# Antibody mutations against a heavy-metal-associated domain

One aspartate, on a loop of the target, touched all three heavy-chain CDRs of our starting antibody. Around it lay more acidic side chains, interspersed with small hydrophobic patches. The target was a heavy-metal-associated domain-containing protein from Actinomycetes, and the binder was an antibody Fv.

The target sequence: MTEQQHSDPPAVEQAEETGQVQTTKVVVSGMTCGHCTSAVTEELKEVPSVLEVRIDNLVAGGDTDVFVDSDGPLDLEAARAAVEEAGYTATI

The starting Fv: VH: QVQLVQSGAEVKKPGASVKVSCKAFGYTFTNHGIHWVRQAPGQGLEWVGWIYPGLGTTRYAQKFQGRVTMTRDTSISTAYMELSRLRSDDTAVYYCARLNPGHGGGFDSWGQGTMVTVSS VL: DIQMTQSPSSVSASVGDRVTIACQASQYISSFLNWYQQRPGKAPQLLIYAASNLQSGVPSRFSGSGSGTDFTLTINSLQPEDFATYYCQQIFKKPITFGGGTKLEIK

Predicted structure:
Amino acid sequence: MTEQQHSDPPAVEQAEETGQVQTTKVVVSGMTCGHCTSAVTEELKEVPSVLEVRIDNLVAGGDTDVFVDSDGPLDLEAARAAVEEAGYTATI
Amino acid sequence: QVQLVQSGAEVKKPGASVKVSCKAFGYTFTNHGIHWVRQAPGQGLEWVGWIYPGLGTTRYAQKFQGRVTMTRDTSISTAYMELSRLRSDDTAVYYCARLNPGHGGGFDSWGQGTMVTVSS
Amino acid sequence: DIQMTQSPSSVSASVGDRVTIACQASQYISSFLNWYQQRPGKAPQLLIYAASNLQSGVPSRFSGSGSGTDFTLTINSLQPEDFATYYCQQIFKKPITFGGGTKLEIK
Repeated sequence: MTEQQHSDPPAVEQAEETGQVQTTKVVVSGMTCGHCTSAVTEELKEVPSVLEVRIDNLVAGGDTDVFVDSDGPLDLEAARAAVEEAGYTATI
Repeated sequence: QVQLVQSGAEVKKPGASVKVSCKAFGYTFTNHGIHWVRQAPGQGLEWVGWIYPGLGTTRYAQKFQGRVTMTRDTSISTAYMELSRLRSDDTAVYYCARLNPGHGGGFDSWGQGTMVTVSS
Repeated sequence: DIQMTQSPSSVSASVGDRVTIACQASQYISSFLNWYQQRPGKAPQLLIYAASNLQSGVPSRFSGSGSGTDFTLTINSLQPEDFATYYCQQIFKKPITFGGGTKLEIK
């Protein structure tokens, strides 16, 4: 059973709507600054299904919500590996 | 039946540009990523980049960054790849392929390929 | 970038033989590994996705196995129509990369 089963509702897109974009919340521990959020964002964008990554509120030294828009279901093992490659820990 | 149909072969001189089209049939065009893959004569497969037609989001392999542009026209279910400043080692068959995210992201449908020949 | 190393680069085998093709990733890719068949003059076709799942319409003589970095495509009871080049592909991390291919020749 994955923590993704209670995902946020699909995002409503602008003039070119898609019904297949999914948004997944990934909780990332240990980020302390803006450089940390950039590193995580860049690694997550390397996951083939990922379209966009949003971090609205950094919780320095704690758990930060990272929202990932993807083409279909997010590849959770790839997303976890991406966060770890950036030097942090994901709860998915 | 899912089908991708590409534009015809192109012969170009070095320094020119080429624009290859890929028309999709049999599925909702905006719901699947379209990937471009090329194959030089007698060689393997090389990923060029992709576009997500629903949003227009693109990503290109680093070696093509600055020379390739991927676009789409959702009204005619068609994706495009334009490669500029052509050189002889761009000679290849260019394929479009549909990514199916439901099964590990396999490219489950491919266009027939477009031969682009770059010669003096 | 994740490099995919295929072996052998070519193999000759007889109809009815069992053929095994190896694919190794330069880093961990879980099971995000696909196999393609390309017949001469044709586009590649998906055979195996997620390391071990047969694509619809693919004969059961094809099978895939492996996880992590080491993967195998097996063709049991080789048929004349299996004469083709086979490619592995990782889709764990961009840029998406393919193995160098294995050309299967039937004698």

Every structure and outcome here came from a model's prediction, and none from an experiment. HC and LC mark the antibody's heavy and light chains, numbered sequentially along each chain. Our aspartate was target Asp71.

## LC F32Y

We began in CDR-L1, where LC Phe32 rested against target Asp75, and changed it to tyrosine. The variant outperformed the starting design in silico and became the best design so far.

The ring kept Asp75 and also reached target Glu77, while HC Asn31 picked up target Gly19. A hydroxyl probably suited this polar surface without sacrificing aromatic packing.

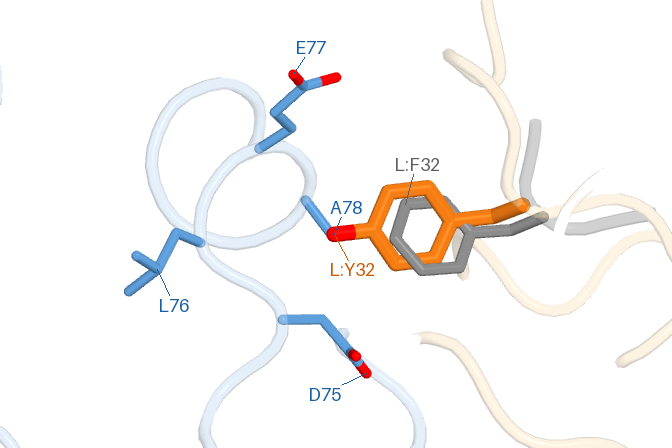
LC F32Y beside target Asp75 and Glu77, with the old side chain gray, the new one orange and the target's residues blue. Dashes in these pictures mark polar contacts in a single prediction; the description keeps to bonds found in a majority of the models.

## HC L99R

HC Leu99, in CDR-H3, only grazed target Asp71. Replacing it with arginine brought a large predicted gain, and the mutation was carried forward alongside LC F32Y.

The arginine formed salt bridges with target Asp71 and Asp75 and lay against target Ser49. Leucine had offered those carboxylates little, so a long, positive side chain able to reach both was the likely source of the gain.

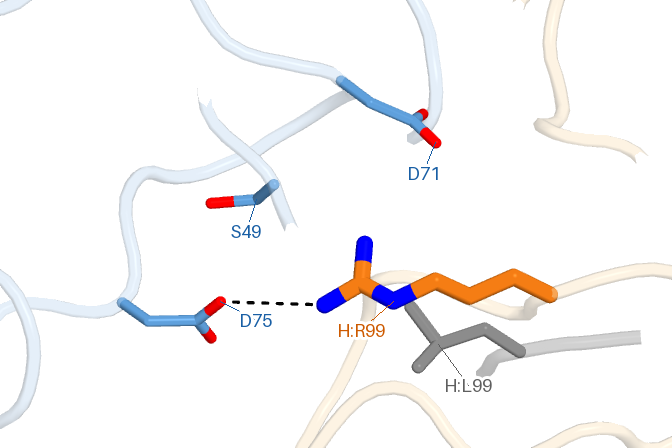
HC L99R with target Ser49, Asp71 and Asp75.

## LC Y32W

LC Tyr32 now touched target Asp75, Glu77 and Ala78. With tryptophan there, the variant scored below the best design so far.

Tryptophan hydrogen-bonded to Asp75 and packed against it, but let go of the other two residues, and LC Ser30 lost its packing against Glu77. The larger ring seemed to fit this surface less well.

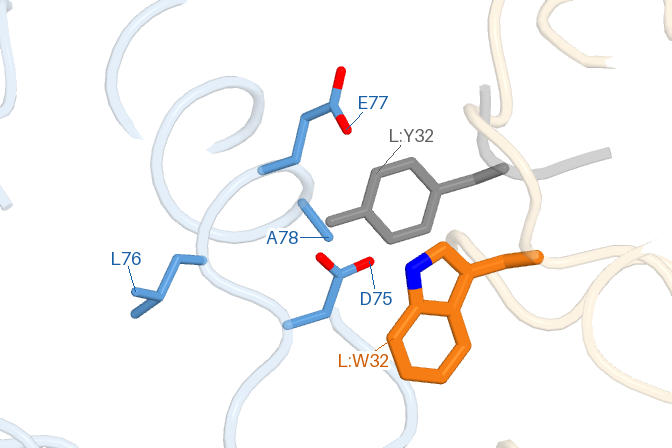
LC Y32W with target Asp75, Glu77 and Ala78.

## LC I96T

In CDR-L3, LC Ile96 leaned on target Pro48. Threonine in its place left the prediction essentially unchanged, and isoleucine stayed.

Threonine made no lasting contact with the target, and LC Ser30 again stopped packing against target Glu77. Apparently neither contact mattered much.

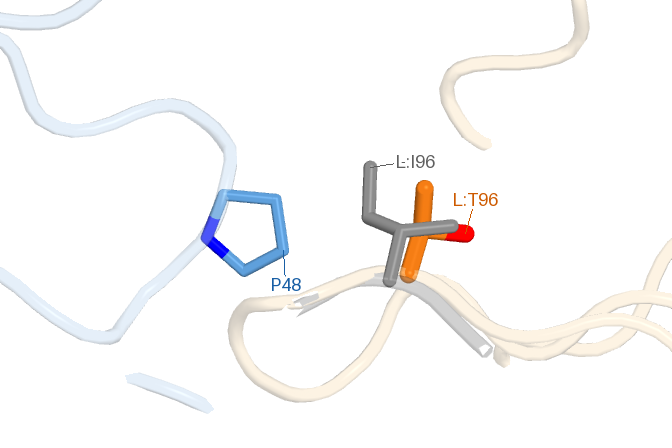
LC I96T with target Pro48.

## HC N100V

HC Asn100, in CDR-H3, had no consistent partner on the target. Mutating it to valine gave a predicted loss.

Valine found no partner either, but its neighbours suffered: HC Arg99 lost target Ser49 and its salt bridge to target Asp71, and HC Pro101 lost target Gly72. Asparagine may have supported the loop shape that positioned them.

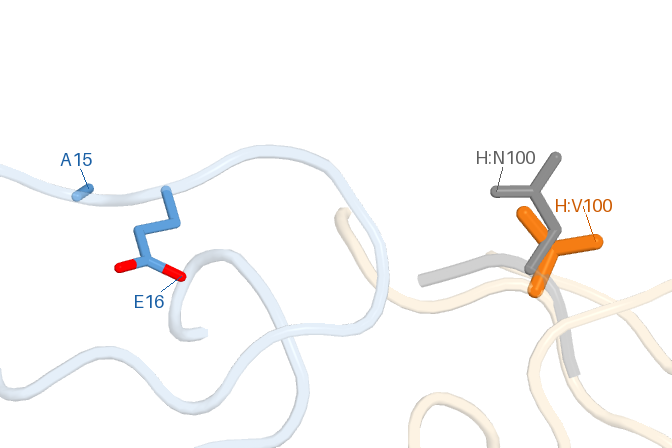
HC N100V with target Ala15 and Glu16.

## HC P101L

Next door, HC Pro101 sat against target Gly19, Asp71 and Gly72. A leucine here made the antibody less likely to bind, by the model.

Leucine touched target Gln20 and Asp71, while HC Arg99 lost target Ser49 and its Asp71 salt bridge. Proline restricts the backbone, and that stiffness plausibly helped hold CDR-H3 in place.

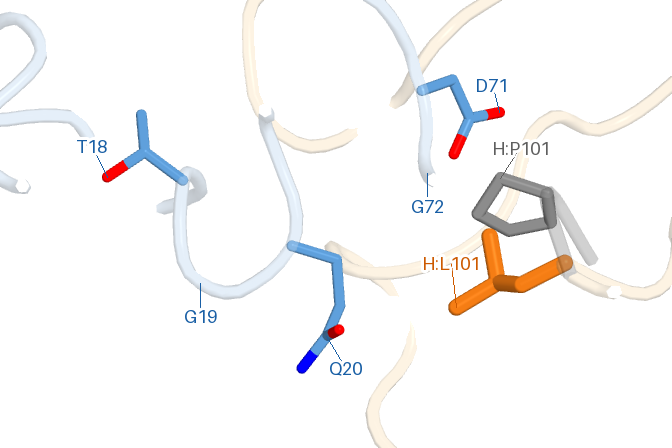
HC P101L with target Gly19, Gln20, Asp71 and Gly72.

## HC Y27R

This variant put arginine in place of HC Tyr27, a CDR-H1 residue without stable target contacts. It underperformed in silico.

The arginine did not engage the target either. Elsewhere, HC Pro101 lost target Asp71, and HC Arg59 traded its salt bridge with target Glu46 for a hydrogen bond to the backbone of target Leu51. The effect looked indirect, and the contacts did not settle its cause.

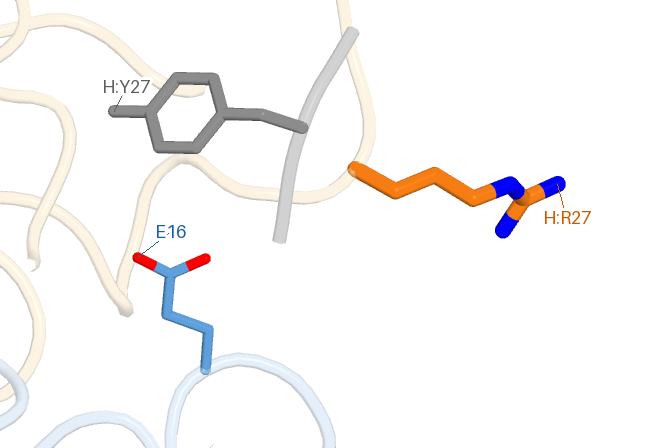
HC Y27R with target Glu16.

## HC N100K

We returned to HC Asn100, which had no steady hold on the target, this time with lysine. The variant scored far below the best design so far.

Lysine merely brushed target Glu16. Meanwhile, HC Arg99 lost its salt bridge to target Asp71, and HC Pro101 came away from target Asp71 and Gly72. The added charge apparently could not make up for a disturbed loop.

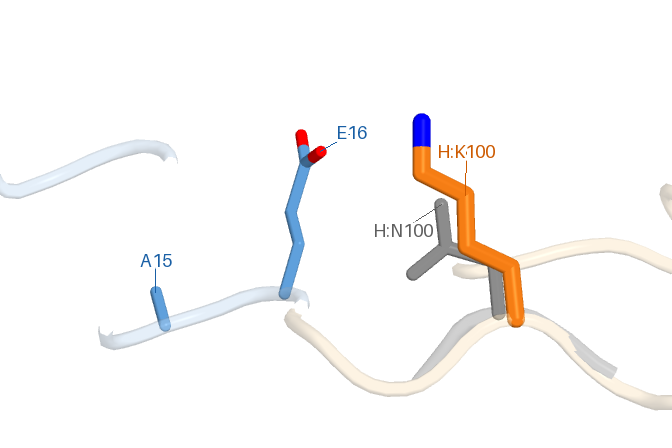
HC N100K with target Ala15 and Glu16.

## HC N100S

What about serine, small and polar, for that same noncontacting asparagine? The result was a large predicted loss.

The model could not place the antibody reliably, leaving no contacts to interpret. With branched, long and small replacements all disfavored, the likeliest reading was that CDR-H3 depended on asparagine's particular geometry or hydrogen bonding.

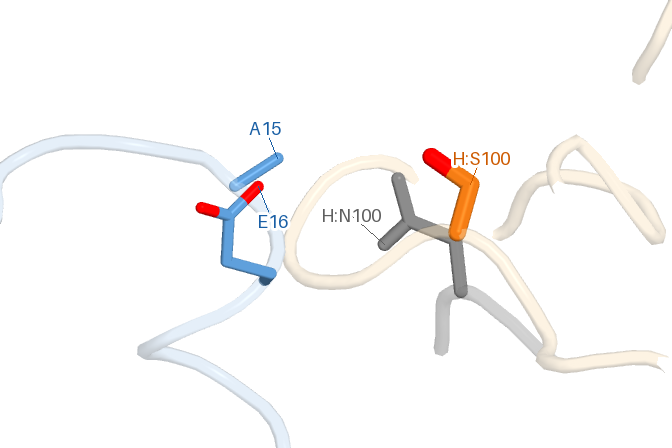
HC N100S laid onto the earlier design's pose, with target Ala15 and Glu16.

## LC K93A

LC Lys93, in CDR-L3, formed a salt bridge with target Glu43 and lay along target Glu46. Cut back to alanine, it left the antibody far less likely to bind, by the model.

The antibody shifted on the target, the alanine only skimmed target Gly19 and Gln20, and HC Arg59 lost its salt bridge to Glu46. The lysine had probably anchored the light chain to this acidic helix.

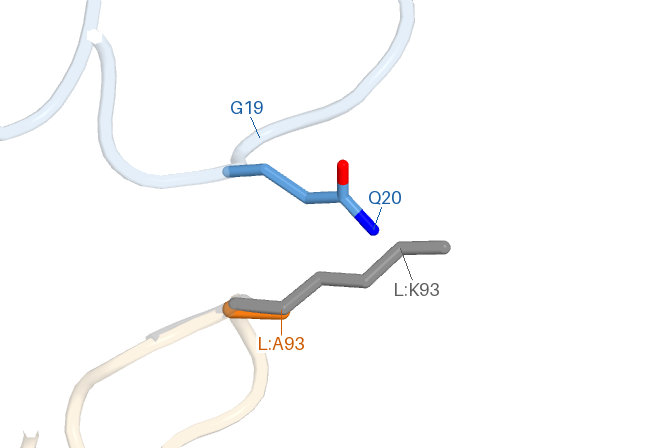
LC K93A with target Gly19 and Gln20, the old binder laid onto the new pose.

## LC F92R

Its neighbour, LC Phe92, covered target Glu77, Ala78 and Ala81 on another helix. An arginine variant underperformed by a wide margin in silico.

No dependable arrangement of the complex emerged. The two alanines offered a nonpolar patch, which presumably suited a phenyl ring much better than a charged group.

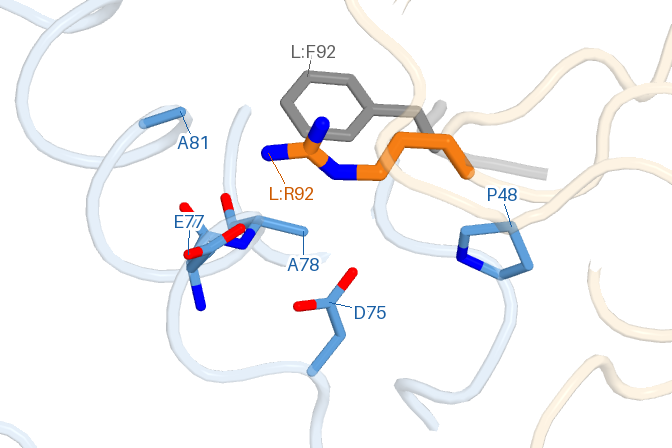
LC F92R with target Glu77, Ala78 and Ala81.

## HC P101R

Arginine was also tried at HC Pro101, the residue lying against target Gly19, Asp71 and Gly72. This variant scored below the best design so far.

Yet the new contacts looked attractive: a salt bridge to Asp71, a hydrogen bond to the backbone of target Gln20, and packing against both residues and Gly72. They did not explain the loss. As with leucine, giving up proline's rigidity may have been the cost.

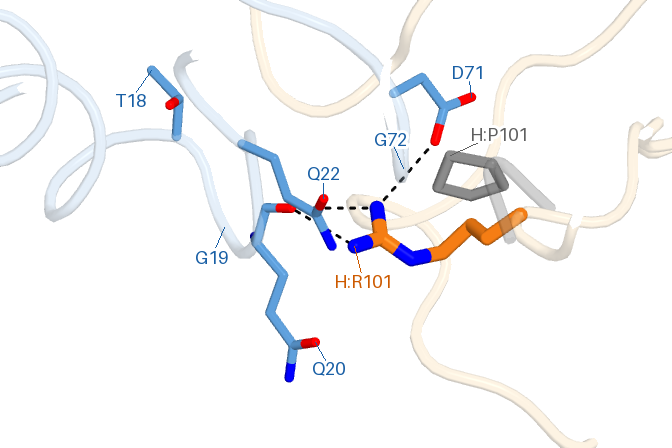
HC P101R with target Gln20, Asp71 and Gly72.

## LC F92Y

Here a hydroxyl was added to LC Phe92, the ring spanning target Glu77, Ala78 and Ala81. The mutation produced a predicted loss.

Tyrosine retained only Ala78. Taken with the larger loss for arginine, this suggested that the patch preferred a wholly nonpolar ring.

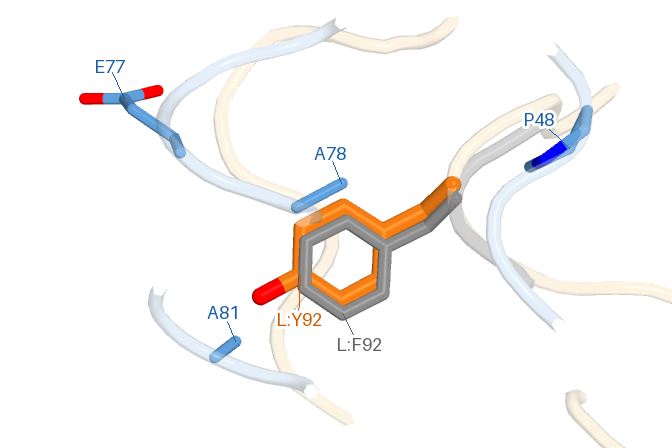
LC F92Y with target Glu77, Ala78 and Ala81.

## LC Y32K

Lysine then replaced LC Tyr32, which contacted target Asp75, Glu77 and Ala78. By the model, this variant was much less likely to bind.

Its placement was too uncertain to read contacts from. Despite the nearby carboxylates, the position seemed to need a suitably sized ring more than a positive charge.

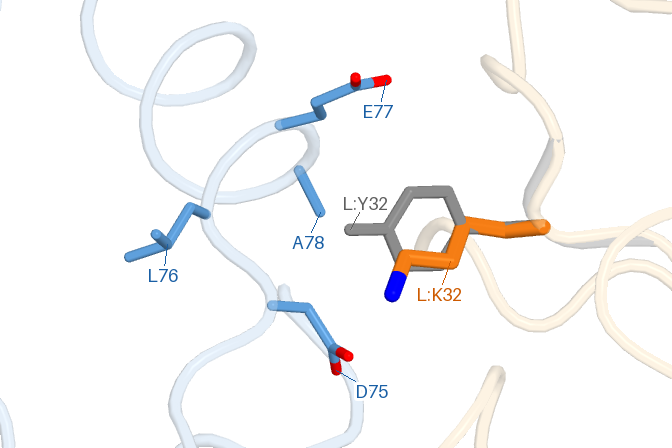
LC Y32K laid onto the earlier design's pose, with target Asp75, Glu77 and Ala78.

## LC K94N

LC Lys94, in CDR-L3, hydrogen-bonded to the backbone of target Lys45, shared a backbone-to-backbone hydrogen bond with target Glu46, and packed against target Glu46 and Pro48. With asparagine instead, the variant scored above the best design so far and replaced it.

Asparagine kept the Glu46 and Pro48 contacts but dropped the bond to Lys45. HC Trp50 gained target Asp71, and HC Arg59 exchanged its Glu46 salt bridge for a hydrogen bond to the backbone of target Leu51. That exchange had also accompanied the loss with HC Y27R, so it could not alone explain the gain. Perhaps the shorter side chain let the antibody settle differently.

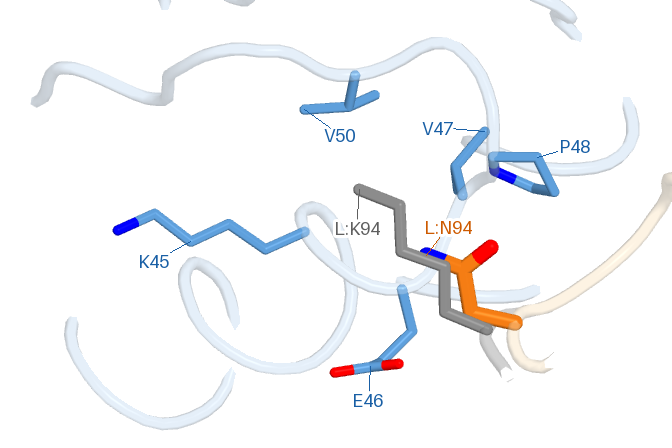
LC K94N with target Lys45, Glu46 and Pro48.

## The resulting design

The best design overall carried LC F32Y, HC L99R and LC K94N. It far outperformed the start in silico, with a confidently predicted interface.

Its sequence: VH: QVQLVQSGAEVKKPGASVKVSCKAFGYTFTNHGIHWVRQAPGQGLEWVGWIYPGLGTTRYAQKFQGRVTMTRDTSISTAYMELSRLRSDDTAVYYCARRNPGHGGGFDSWGQGTMVTVSS VL: DIQMTQSPSSVSASVGDRVTIACQASQYISSYLNWYQQRPGKAPQLLIYAASNLQSGVPSRFSGSGSGTDFTLTINSLQPEDFATYYCQQIFKNPITFGGGTKLEIK

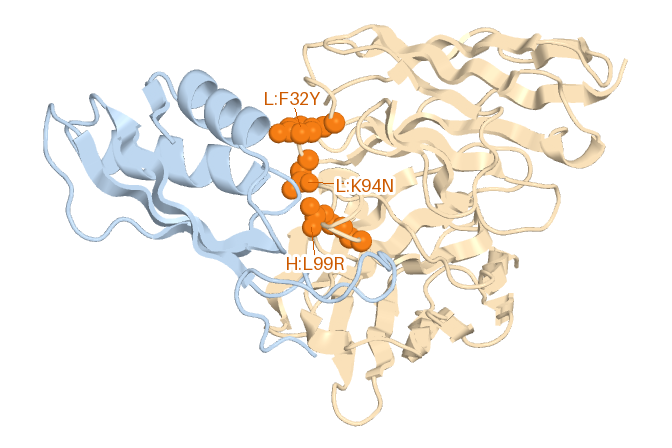
The whole final complex, with the target pale blue, the binder pale orange and the side chains from LC F32Y, HC L99R and LC K94N as orange spheres.

## What this target wanted from a binder

The predictions favored positive charge in specific places: HC Arg99 between target Asp71 and Asp75, and LC Lys93 against target Glu43. They also favored keeping HC Asn100 and Pro101, probably to shape the loop presenting that arginine.

On the light chain, they preferred tyrosine at position 32, over target Asp75, Glu77 and Ala78, and phenylalanine at 92, over target Ala78 and Ala81. Asparagine was preferred to lysine at 94, while 96 tolerated threonine. HC Trp50, Tyr52, Leu55 and Thr57 together covered target Val21 and Leu51, although no variant tested them.

The changes to avoid, by the model, were removing the LC Lys93 side chain, enlarging the ring at LC 32, adding polarity at LC 92, and adding positive charge simply because the target was acidic. New arginines or lysines at HC 27, 100 and 101 and at LC 32 and 92 all brought predicted losses. Added charge was favored only where it reached carboxylates without displacing a useful ring or a likely loop support.